# Fitting a helical minibinder to a TfoX domain

A surface that mixes oily and charged side chains poses a double problem: a binder must cover the nonpolar groups while leaving each charge with water or a polar partner. Our target, a TfoX N-terminal domain-containing protein from Alphaproteobacteria, presents such a site, with methionines and aromatic rings set among lysines and an arginine, mostly on strands and loops.

Target sequence: MAVSTEYKAFVSDVLEPLGTVRIRAMFGGAGVYYHDMMFGLIANEVLHFKADDINRPAFEDEGMGPFVYEPPSGKTIAMSYWELPERLYDEPEEFLDWAKAAIEAASRAKKSKSKSKPKPKPKKKAARKKTVAKKKGR

Starting binder sequence: NELERLKKEKERLMKKLNKKLDAIVEAADRVKERLARASGGSRRRLERMLKAINDAAESLIEYMFEQYYKFEEAIEKLEKRERRRR

Folding the sequences together gives this model.
């Protein structure tokens, strides 16, 4: 189930404008990374992109579904990587828009893990003002 | 030899992480069974629990991918060195 050189080259070429995208061979497929953050995977020569509540509706509207990982034990788990609609392979600008949305979803998932549920919820719009106030004199 | 040691270390780590993954999947299966019978507020709590368990499993799988890649890179470097010695 190794990913073909031709398919990896194709995906790499379409994603090149994002810069710093790497495709790393793994058992049974490949991972797709932006700056060492995984935002996609390739299994059985099918590309999947990270999706959360924000970008998942686009996949659902196209009739796509999540990747199901099957470890050696045979106990499967659905991952938050959703099959890319095949039509996008002929739509490089839209392909990139979906890739950017997947990178954003991966980034949100990473931030969500580092954020325990704060309680009570503070008014965090001040975080932007705090950042501006700290850059005085630059 | 160092190549064989590295391959064995990779296999041992992957076995260890797969066992941890199995435990997480078993927990998810138990929640799925309860969810199939749940309604109302119990259902929403179980859905949140299942999401958290699935997120943990996914994070572990992503970590396994990273470790697998690191071992494969190191093994490839050693294999290249062994070929040059011939």
């Amino acid at each position: 189930m190794a990913v073909s050189t031709e398919y990896k080259a194709f995906v790499s070429d379409v994603l090149e404008p994002l810069g710093t995208v790497r495709i790393r061979a793994m058992f049974g497929g490949a991972g797709v990374y932006y700056h060492d953050m995984m935002f996609g995977l390739i299994a059985n020569e099918v590309l999947h992109f990270k999706a959360d509540d924000i970008n998942r509706p686009a996949f659902e509207d196209e009739g796509m579904g999540p990747f199901v990982y099957e470890p050696p034990s045979g106990k499967t788990i659905a991952m938050s990587y959703w099959e890319l609609p095949e039509r996008l392979y002929d739509e490089p600008e839209e392909f990139l828009d979906w890739a950017k949305a997947a990178i954003e979803a991966a980034s949100r998932a990473k931030k969500s893990k580092s954020k325990s549920k704060p309680k009570p919820k503070p008014k965090k719009k001040a975080a932007r003002k705090k950042t501006v106030a700290k850059k005085k004199g630059r | 030899n160092e190549l064989e040691r590295l391959k064995k270390e990779k296999e041992r780590l992957m076995k260890k992480l797969n066992k941890k993954l199995d435990a997480i999947v078993e927990a998810a299966d138990r929640v799925k069974e309860r969810l199939a019978r749940a309604s109302g507020g119990s259902r929403r709590r179980l859905e949140r629990m299942l999401k958290a368990i699935n997120d943990a499993a996914e994070s572990l799988i992503e970590y396994m991918f990273e470790q697998y890649y690191k071992f494969e890179e190191a093994i490839e470097k050693l294999e290249k060195r062994e070929r040059r010695r011939r």

All structures and outcomes here are computed rather than measured, with each effect found by comparing modelled interfaces.

The 86-residue binder meets the site with two helices. Helix 1 follows the target loop from Tyr69 to Lys75, while helix 2 reaches target residues including Met26, Phe27 and Lys50. Both chains have a Tyr69. Each mutant is built from and compared with the baseline, the best design so far.

## 1. Positions 23 and 69

The mutant with arginine in place of Ala23 and histidine in place of Tyr69 is predicted to keep about the same affinity. Position 23, on helix 1, makes no lasting target contact with either side chain. On helix 2, histidine rests against target Arg24 as tyrosine does, although binder Phe65 loses touch with target Tyr69. The starting design remains the baseline.

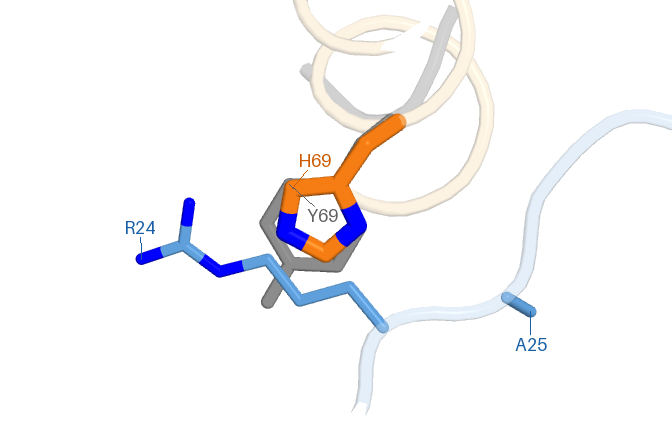
Histidine in place of binder Tyr69 near target Arg24 and Ala25, with the old side chain gray, the new one orange and target residues blue. In every panel, a dashed line is a polar contact in that particular model; the description keeps to bonds found in a majority of the models.

## 2. Position 25

With leucine in place of Val25, the mutant is predicted to bind tighter than the baseline. Valine on helix 1 touches only target Lys75, whereas leucine also reaches target Ile77. The extra carbon probably buries more nonpolar surface, outweighing a lost contact between binder Leu21 and target Tyr69. Leu25 joins the baseline.

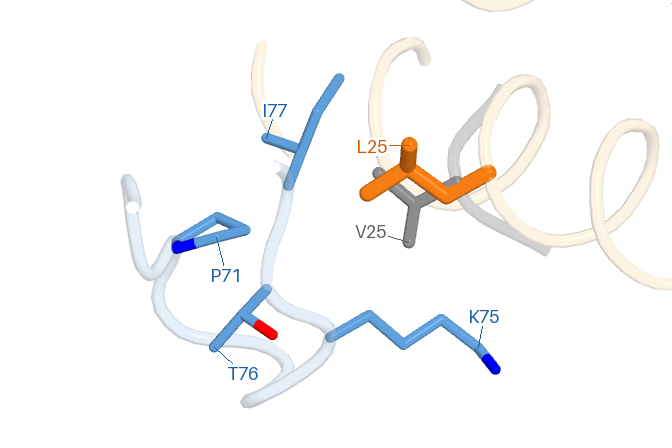
Leucine in place of binder Val25, with target Pro71, Lys75 and Ile77.

## 3. Positions 58 and 62

The computed outcome of aspartate in place of Glu58 and phenylalanine in place of Glu62 is a large loss of binding. In the baseline, both helix 2 glutamates form salt bridges with target Lys50. Glu58 also hydrogen-bonds to target Ser80, and Glu62 engages target Tyr81 and Lys113. The mutant cannot be placed reliably on the target. Shortening one acid and removing the other plausibly dismantles this network.

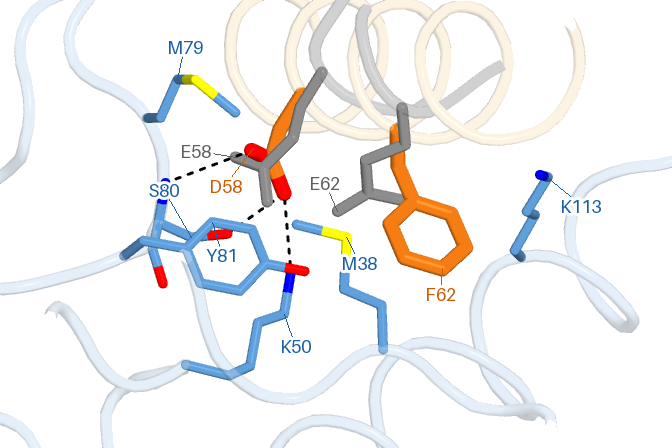
Aspartate and phenylalanine in place of binder Glu58 and Glu62, with target Lys50, Ser80, Tyr81 and Lys113.

## 4. Position 18

Given arginine in place of Asn18, the binder is expected to bind more weakly. Either side chain lies against target Pro72 from helix 1, so the contacts do not explain the loss. The baseline keeps asparagine.

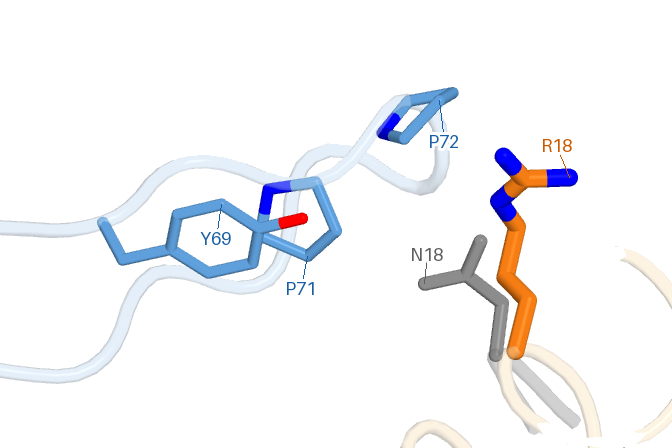
Arginine in place of binder Asn18, with target Tyr69, Pro71 and Pro72.

## 5. Positions 25 and 54

The mutant with alanine in place of Leu25 and glutamine in place of Asn54 loses predicted affinity. Alanine still meets target Lys75 and Ile77, but a methyl group presumably covers them less well. Glutamine, on helix 2, gives up asparagine's faint contact with target Ile77. Nearby, binder Leu21 trades target Pro71 for Tyr69, to which binder Asn18 now hydrogen-bonds. The effects of the changes cannot be separated, and neither is kept.

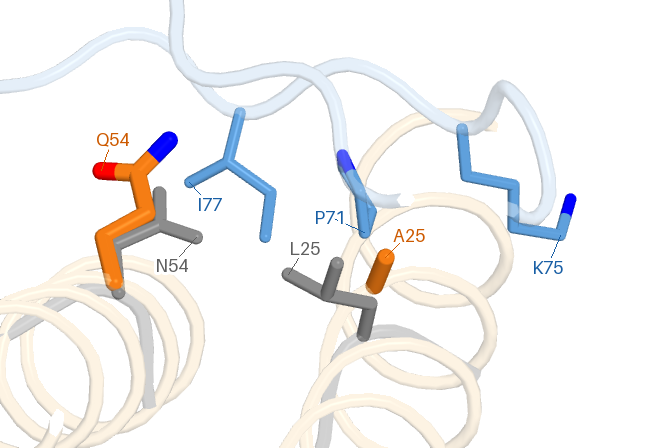
Alanine and glutamine in place of binder Leu25 and Asn54, with target Pro71, Lys75 and Ile77.

## 6. Position 69

Set against the baseline, the mutant with aspartate in place of Tyr69 is modelled as the weaker binder. Aspartate stays against target Arg24 and even adds a salt bridge to it. An ion pair must repay the cost of shedding water, however, and this one may be worth less than a broad ring beside the arginine.

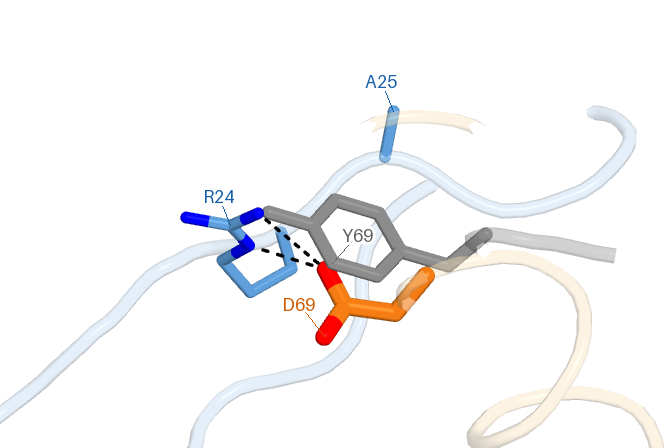
Aspartate in place of binder Tyr69, with target Arg24 and Ala25.

## 7. Position 58

The predicted result of leucine in place of Glu58 is a severe loss of binding. No trustworthy bound arrangement emerges, so the new contacts are unknown. Leucine has roughly glutamate's bulk but can neither pair with target Lys50 nor hydrogen-bond to target Ser80 through its side chain, which likely accounts for the loss.

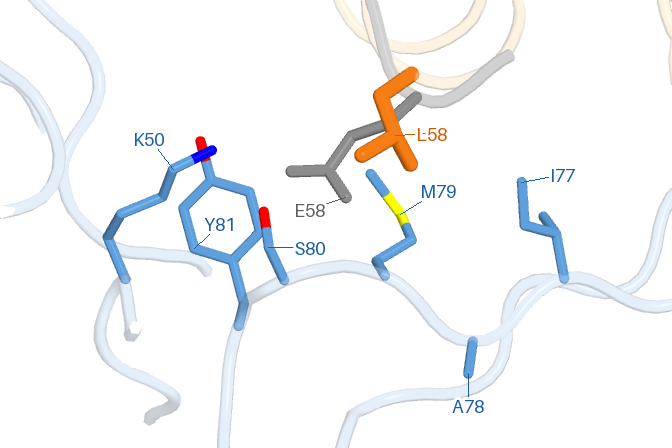
Leucine in place of binder Glu58, with target Lys50, Met79 and Ser80.

## 8. Positions 44 and 65

With lysine in place of Arg44 and leucine in place of Phe65, the binder is predicted to bind far more weakly. Both sit on helix 2, but position 44 makes no regular target contact before or after. Phe65 nestles among target Met26, Phe27, Met38 and Tyr69, and leucine fails to reach that tyrosine. Losing the ring is the likelier cause, though this mutant does not isolate it.

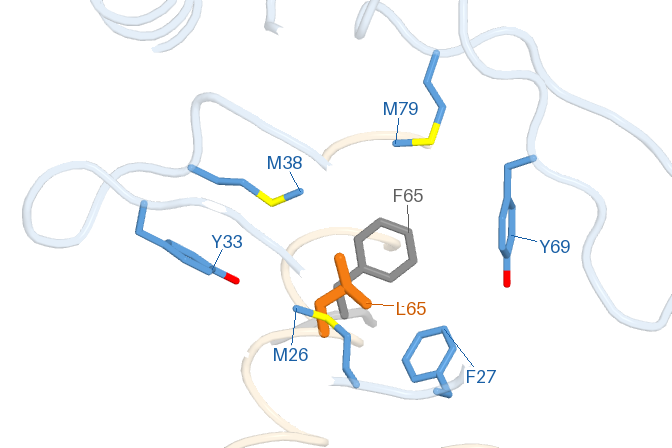
Leucine in place of binder Phe65, with target Met26, Phe27, Met38 and Tyr69.

## 9. Positions 22 and 64

The mutant carrying glutamate in place of Asp22 and serine in place of Met64 loses computed affinity. Asp22 on helix 1 hydrogen-bonds to target Ser73, while the longer glutamate merely touches it. On helix 2, Met64 grazes target Phe27 and Tyr69, and serine grazes only Phe27. The missing hydrogen bond, the smaller nonpolar surface or both could be responsible.

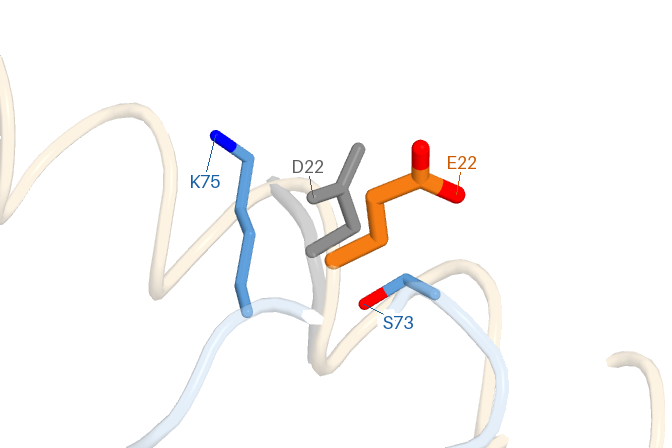
Glutamate in place of binder Asp22, with target Ser73 and Lys75.

## 10. Position 58

Compared with the baseline, the mutant with methionine in place of Glu58 is expected to bind much more weakly. Methionine still lies against target Met79 and Ser80, but the salt bridge to Lys50 and the hydrogen bonds to Ser80 disappear. Together with the leucine result at this position, that suggests filling the space cannot replace the carboxylate.

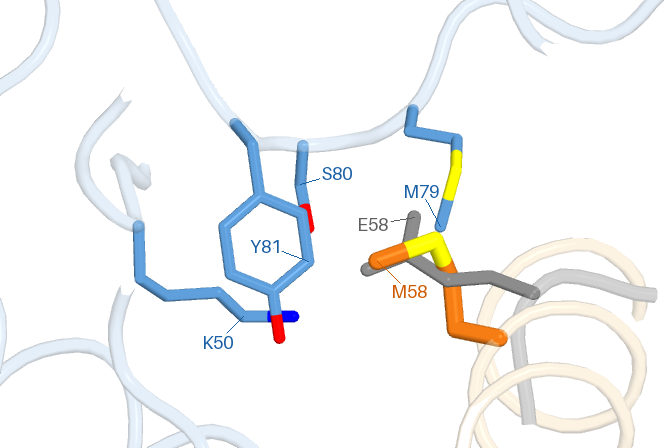
Methionine in place of binder Glu58, with target Lys50, Met79 and Ser80.

## 11. Positions 18 and 25

The modelled outcome of alanine in place of Asn18 and glycine in place of Leu25 is a large loss of binding. Alanine lets go of target Pro72, while glycine loses target Ile77 and only brushes Lys75. New contacts from binder Leu21 and Ala57 to that isoleucine do not compensate. Helix 1 probably covers the loop less well, and glycine may also loosen the helix.

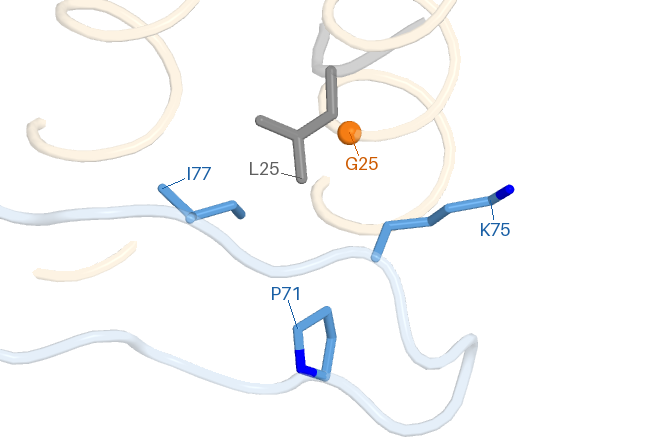
Glycine in place of binder Leu25, with target Pro71, Lys75 and Ile77.

## 12. Position 69

With phenylalanine in place of Tyr69, the binder is predicted to hold the target more weakly. The ring still meets target Arg24, so the contacts offer no explanation. Since histidine is tolerated in mutant 1 and aspartate falls short, the position may prefer a ring bearing a polar group.

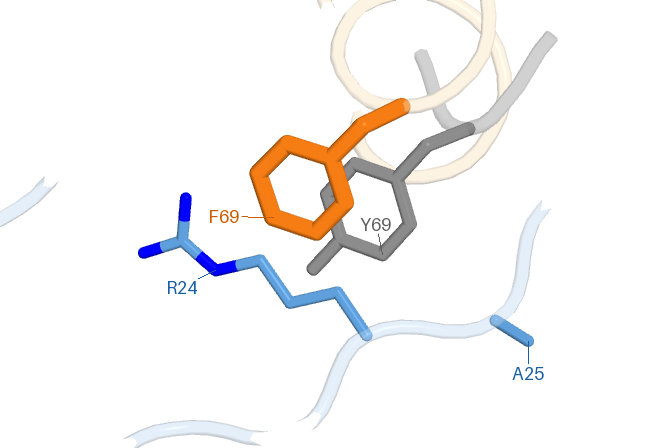
Phenylalanine in place of binder Tyr69, with target Arg24 and Ala25.

## 13. Positions 18 and 66

The mutant with histidine in place of Asn18 and arginine in place of Glu66 gains predicted affinity. Histidine retains target Pro72, adds Phe27 and Pro71, and hydrogen-bonds to target Tyr69. Its compact polar ring seems suited to both roles. On helix 2, where Glu66 has no lasting partner, arginine hydrogen-bonds to the backbone of target Asp36. Binder Ser59, meanwhile, loses its hydrogen bond to target Lys113. Either change could supply the gain, and both enter the baseline.

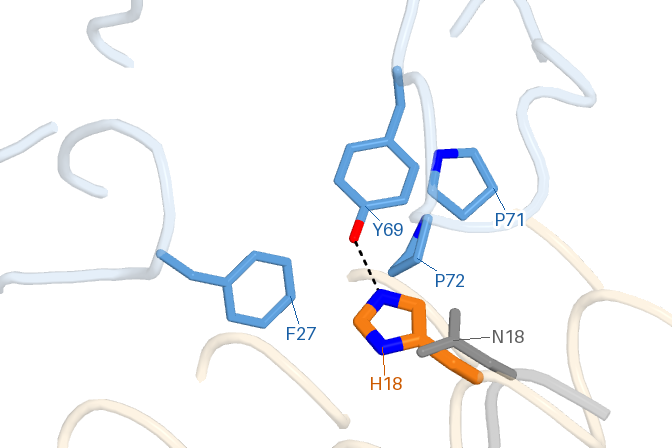
Histidine in place of binder Asn18, with target Phe27, Tyr69, Pro71 and Pro72.

## 14. Position 65

Against this new baseline, methionine in place of Phe65 gives weaker computed binding. Like leucine, methionine keeps target Met26, Phe27 and Met38 but misses target Tyr69. A flat aromatic ring apparently spans this hydrophobic patch better than either aliphatic chain.

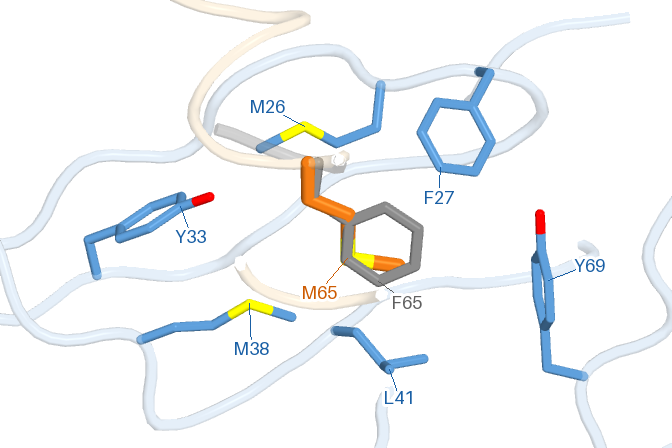
Methionine in place of binder Phe65, with target Met26, Phe27, Met38 and Tyr69.

## 15. Position 62

The expected outcome of methionine in place of Glu62 is a loss of binding. A salt bridge to target Lys50 and a hydrogen bond to Tyr81 give way to nonpolar contacts with target Met38, Leu41, Met79 and Tyr81. The binder also shifts, and its Phe65 loses target Met38. The new packing seems not to repay the lost polar bonds.

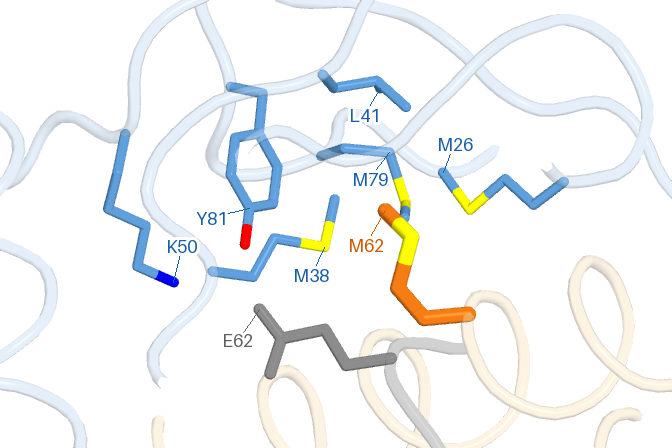
Methionine in place of binder Glu62, with target Met38, Leu41, Lys50, Met79 and Tyr81.

## 16. Positions 65 and 66

Given leucine in place of Phe65 and lysine in place of Arg66, the binder is predicted to bind far more weakly. Leucine loses target Phe27 and Tyr69, and lysine does not maintain the bond to the backbone of target Asp36. Both may contribute, although the steep drop echoes mutant 8, which also carries Leu65.

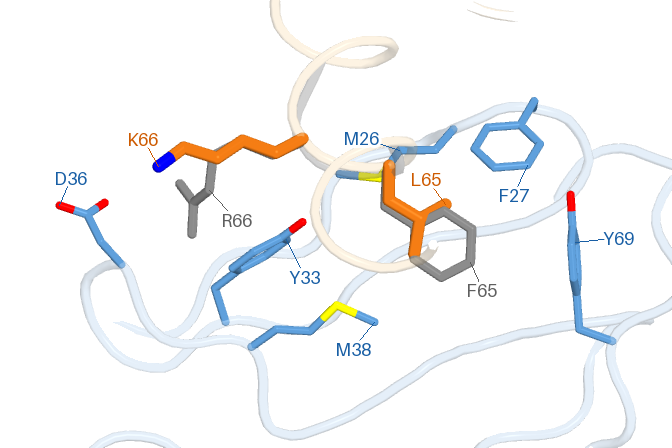
Leucine and lysine in place of binder Phe65 and Arg66, with target Phe27, Asp36, Met38 and Tyr69.

## 17. Position 72

The mutant with tyrosine in place of Glu72 gains modelled affinity. Glutamate here on helix 2 has no consistent target contact, whereas tyrosine settles against target Ala25. The binder shifts, and its Ser59 regains the hydrogen bond to target Lys113. The ring probably extends the buried nonpolar surface along the target strand. Tyr72 joins the baseline.

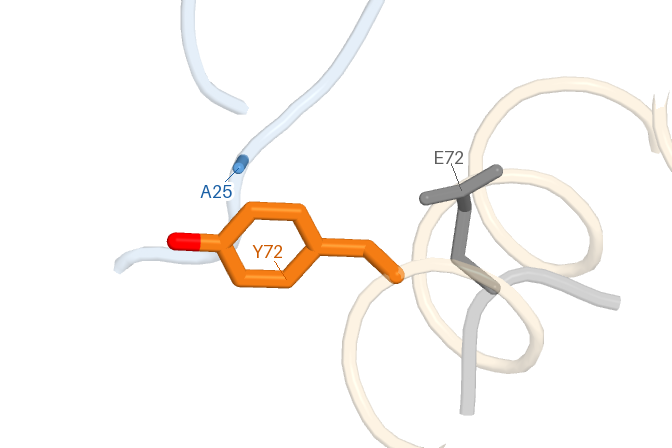
Tyrosine in place of binder Glu72, with target Ala25.

## 18. Position 26

The mutant with aspartate in place of Glu26 and the baseline are predicted to bind about equally. On helix 1, a simple contact with target Lys75 becomes a salt bridge, and the binder shifts. The ion pair may only offset the packing given up. The baseline keeps Glu26.

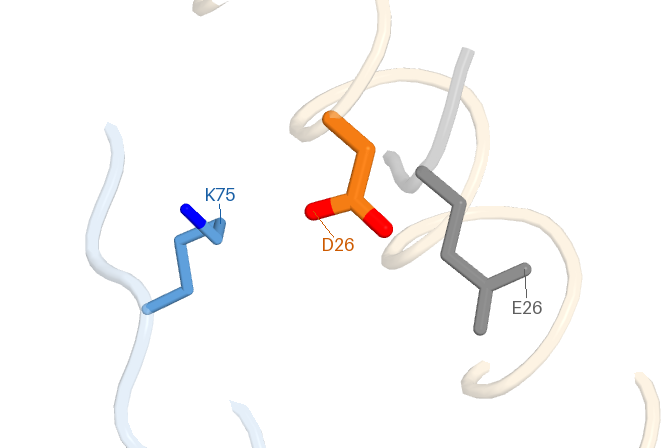
Aspartate in place of binder Glu26, with target Lys75.

## 19. Position 69

On the current baseline, the computed outcome of aspartate in place of Tyr69 is a loss of binding. As in mutant 6, aspartate forms a salt bridge with target Arg24, this time with a shift of the binder. The repeat supports the inference that a polar ring serves better here than a short acid.

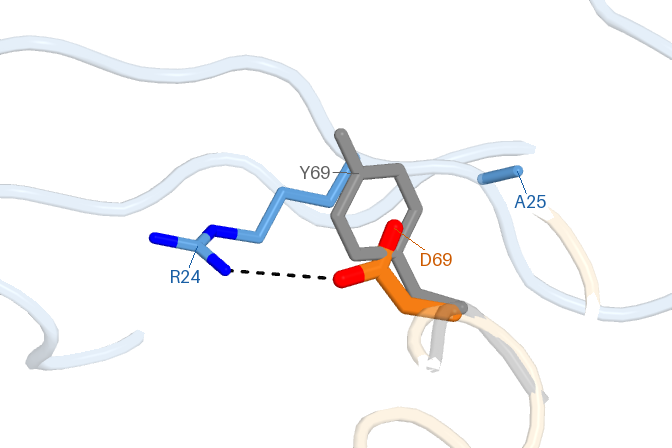
Aspartate in place of binder Tyr69 near target Arg24 and Ala25, with the old binder overlaid on the new placement.

## What the target asks of a binder

The best design overall is mutant 17, which differs from the start by His18, Leu25, Arg66 and Tyr72. It is predicted to bind far better than the starting design, and its interface is modelled with confidence.

Final sequence: NELERLKKEKERLMKKLHKKLDAILEAADRVKERLARASGGSRRRLERMLKAINDAAESLIEYMFRQYYKFYEAIEKLEKRERRRR

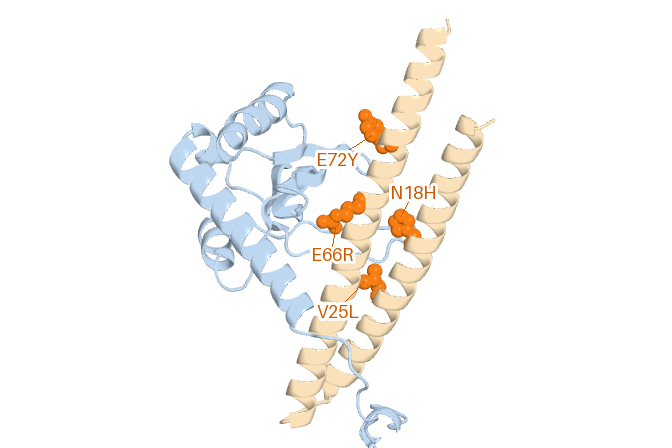
The whole final complex, with the target pale blue, the binder pale orange and side chains that differ from the start as orange spheres.

On helix 2, the predictions favor glutamates at 58 and 62 to pair with target Lys50 and hydrogen-bond to target Ser80 and Tyr81. They favor phenylalanine at 65 to span target Met26, Phe27, Met38 and Tyr69, a polar ring at 69 beside target Arg24, and tyrosine at 72 over target Ala25.

On helix 1, they favor a nonpolar side chain of leucine's size at 25, against target Lys75 and Ile77. Binder His18 is favored together with Arg66 on helix 2, though their separate shares are unknown. The case for keeping binder Asp22 opposite target Ser73 also rests on a double change.

The predictions disfavor hydrophobic replacements for the glutamates at 58 and 62, aliphatic chains at 65, arginine at 18, and aspartate or phenylalanine at 69. Mutants that include alanine or glycine at 25 also fare poorly. An added salt bridge is not enough to justify a change, since those made by aspartate to target Arg24 and Lys75 bring no predicted gain.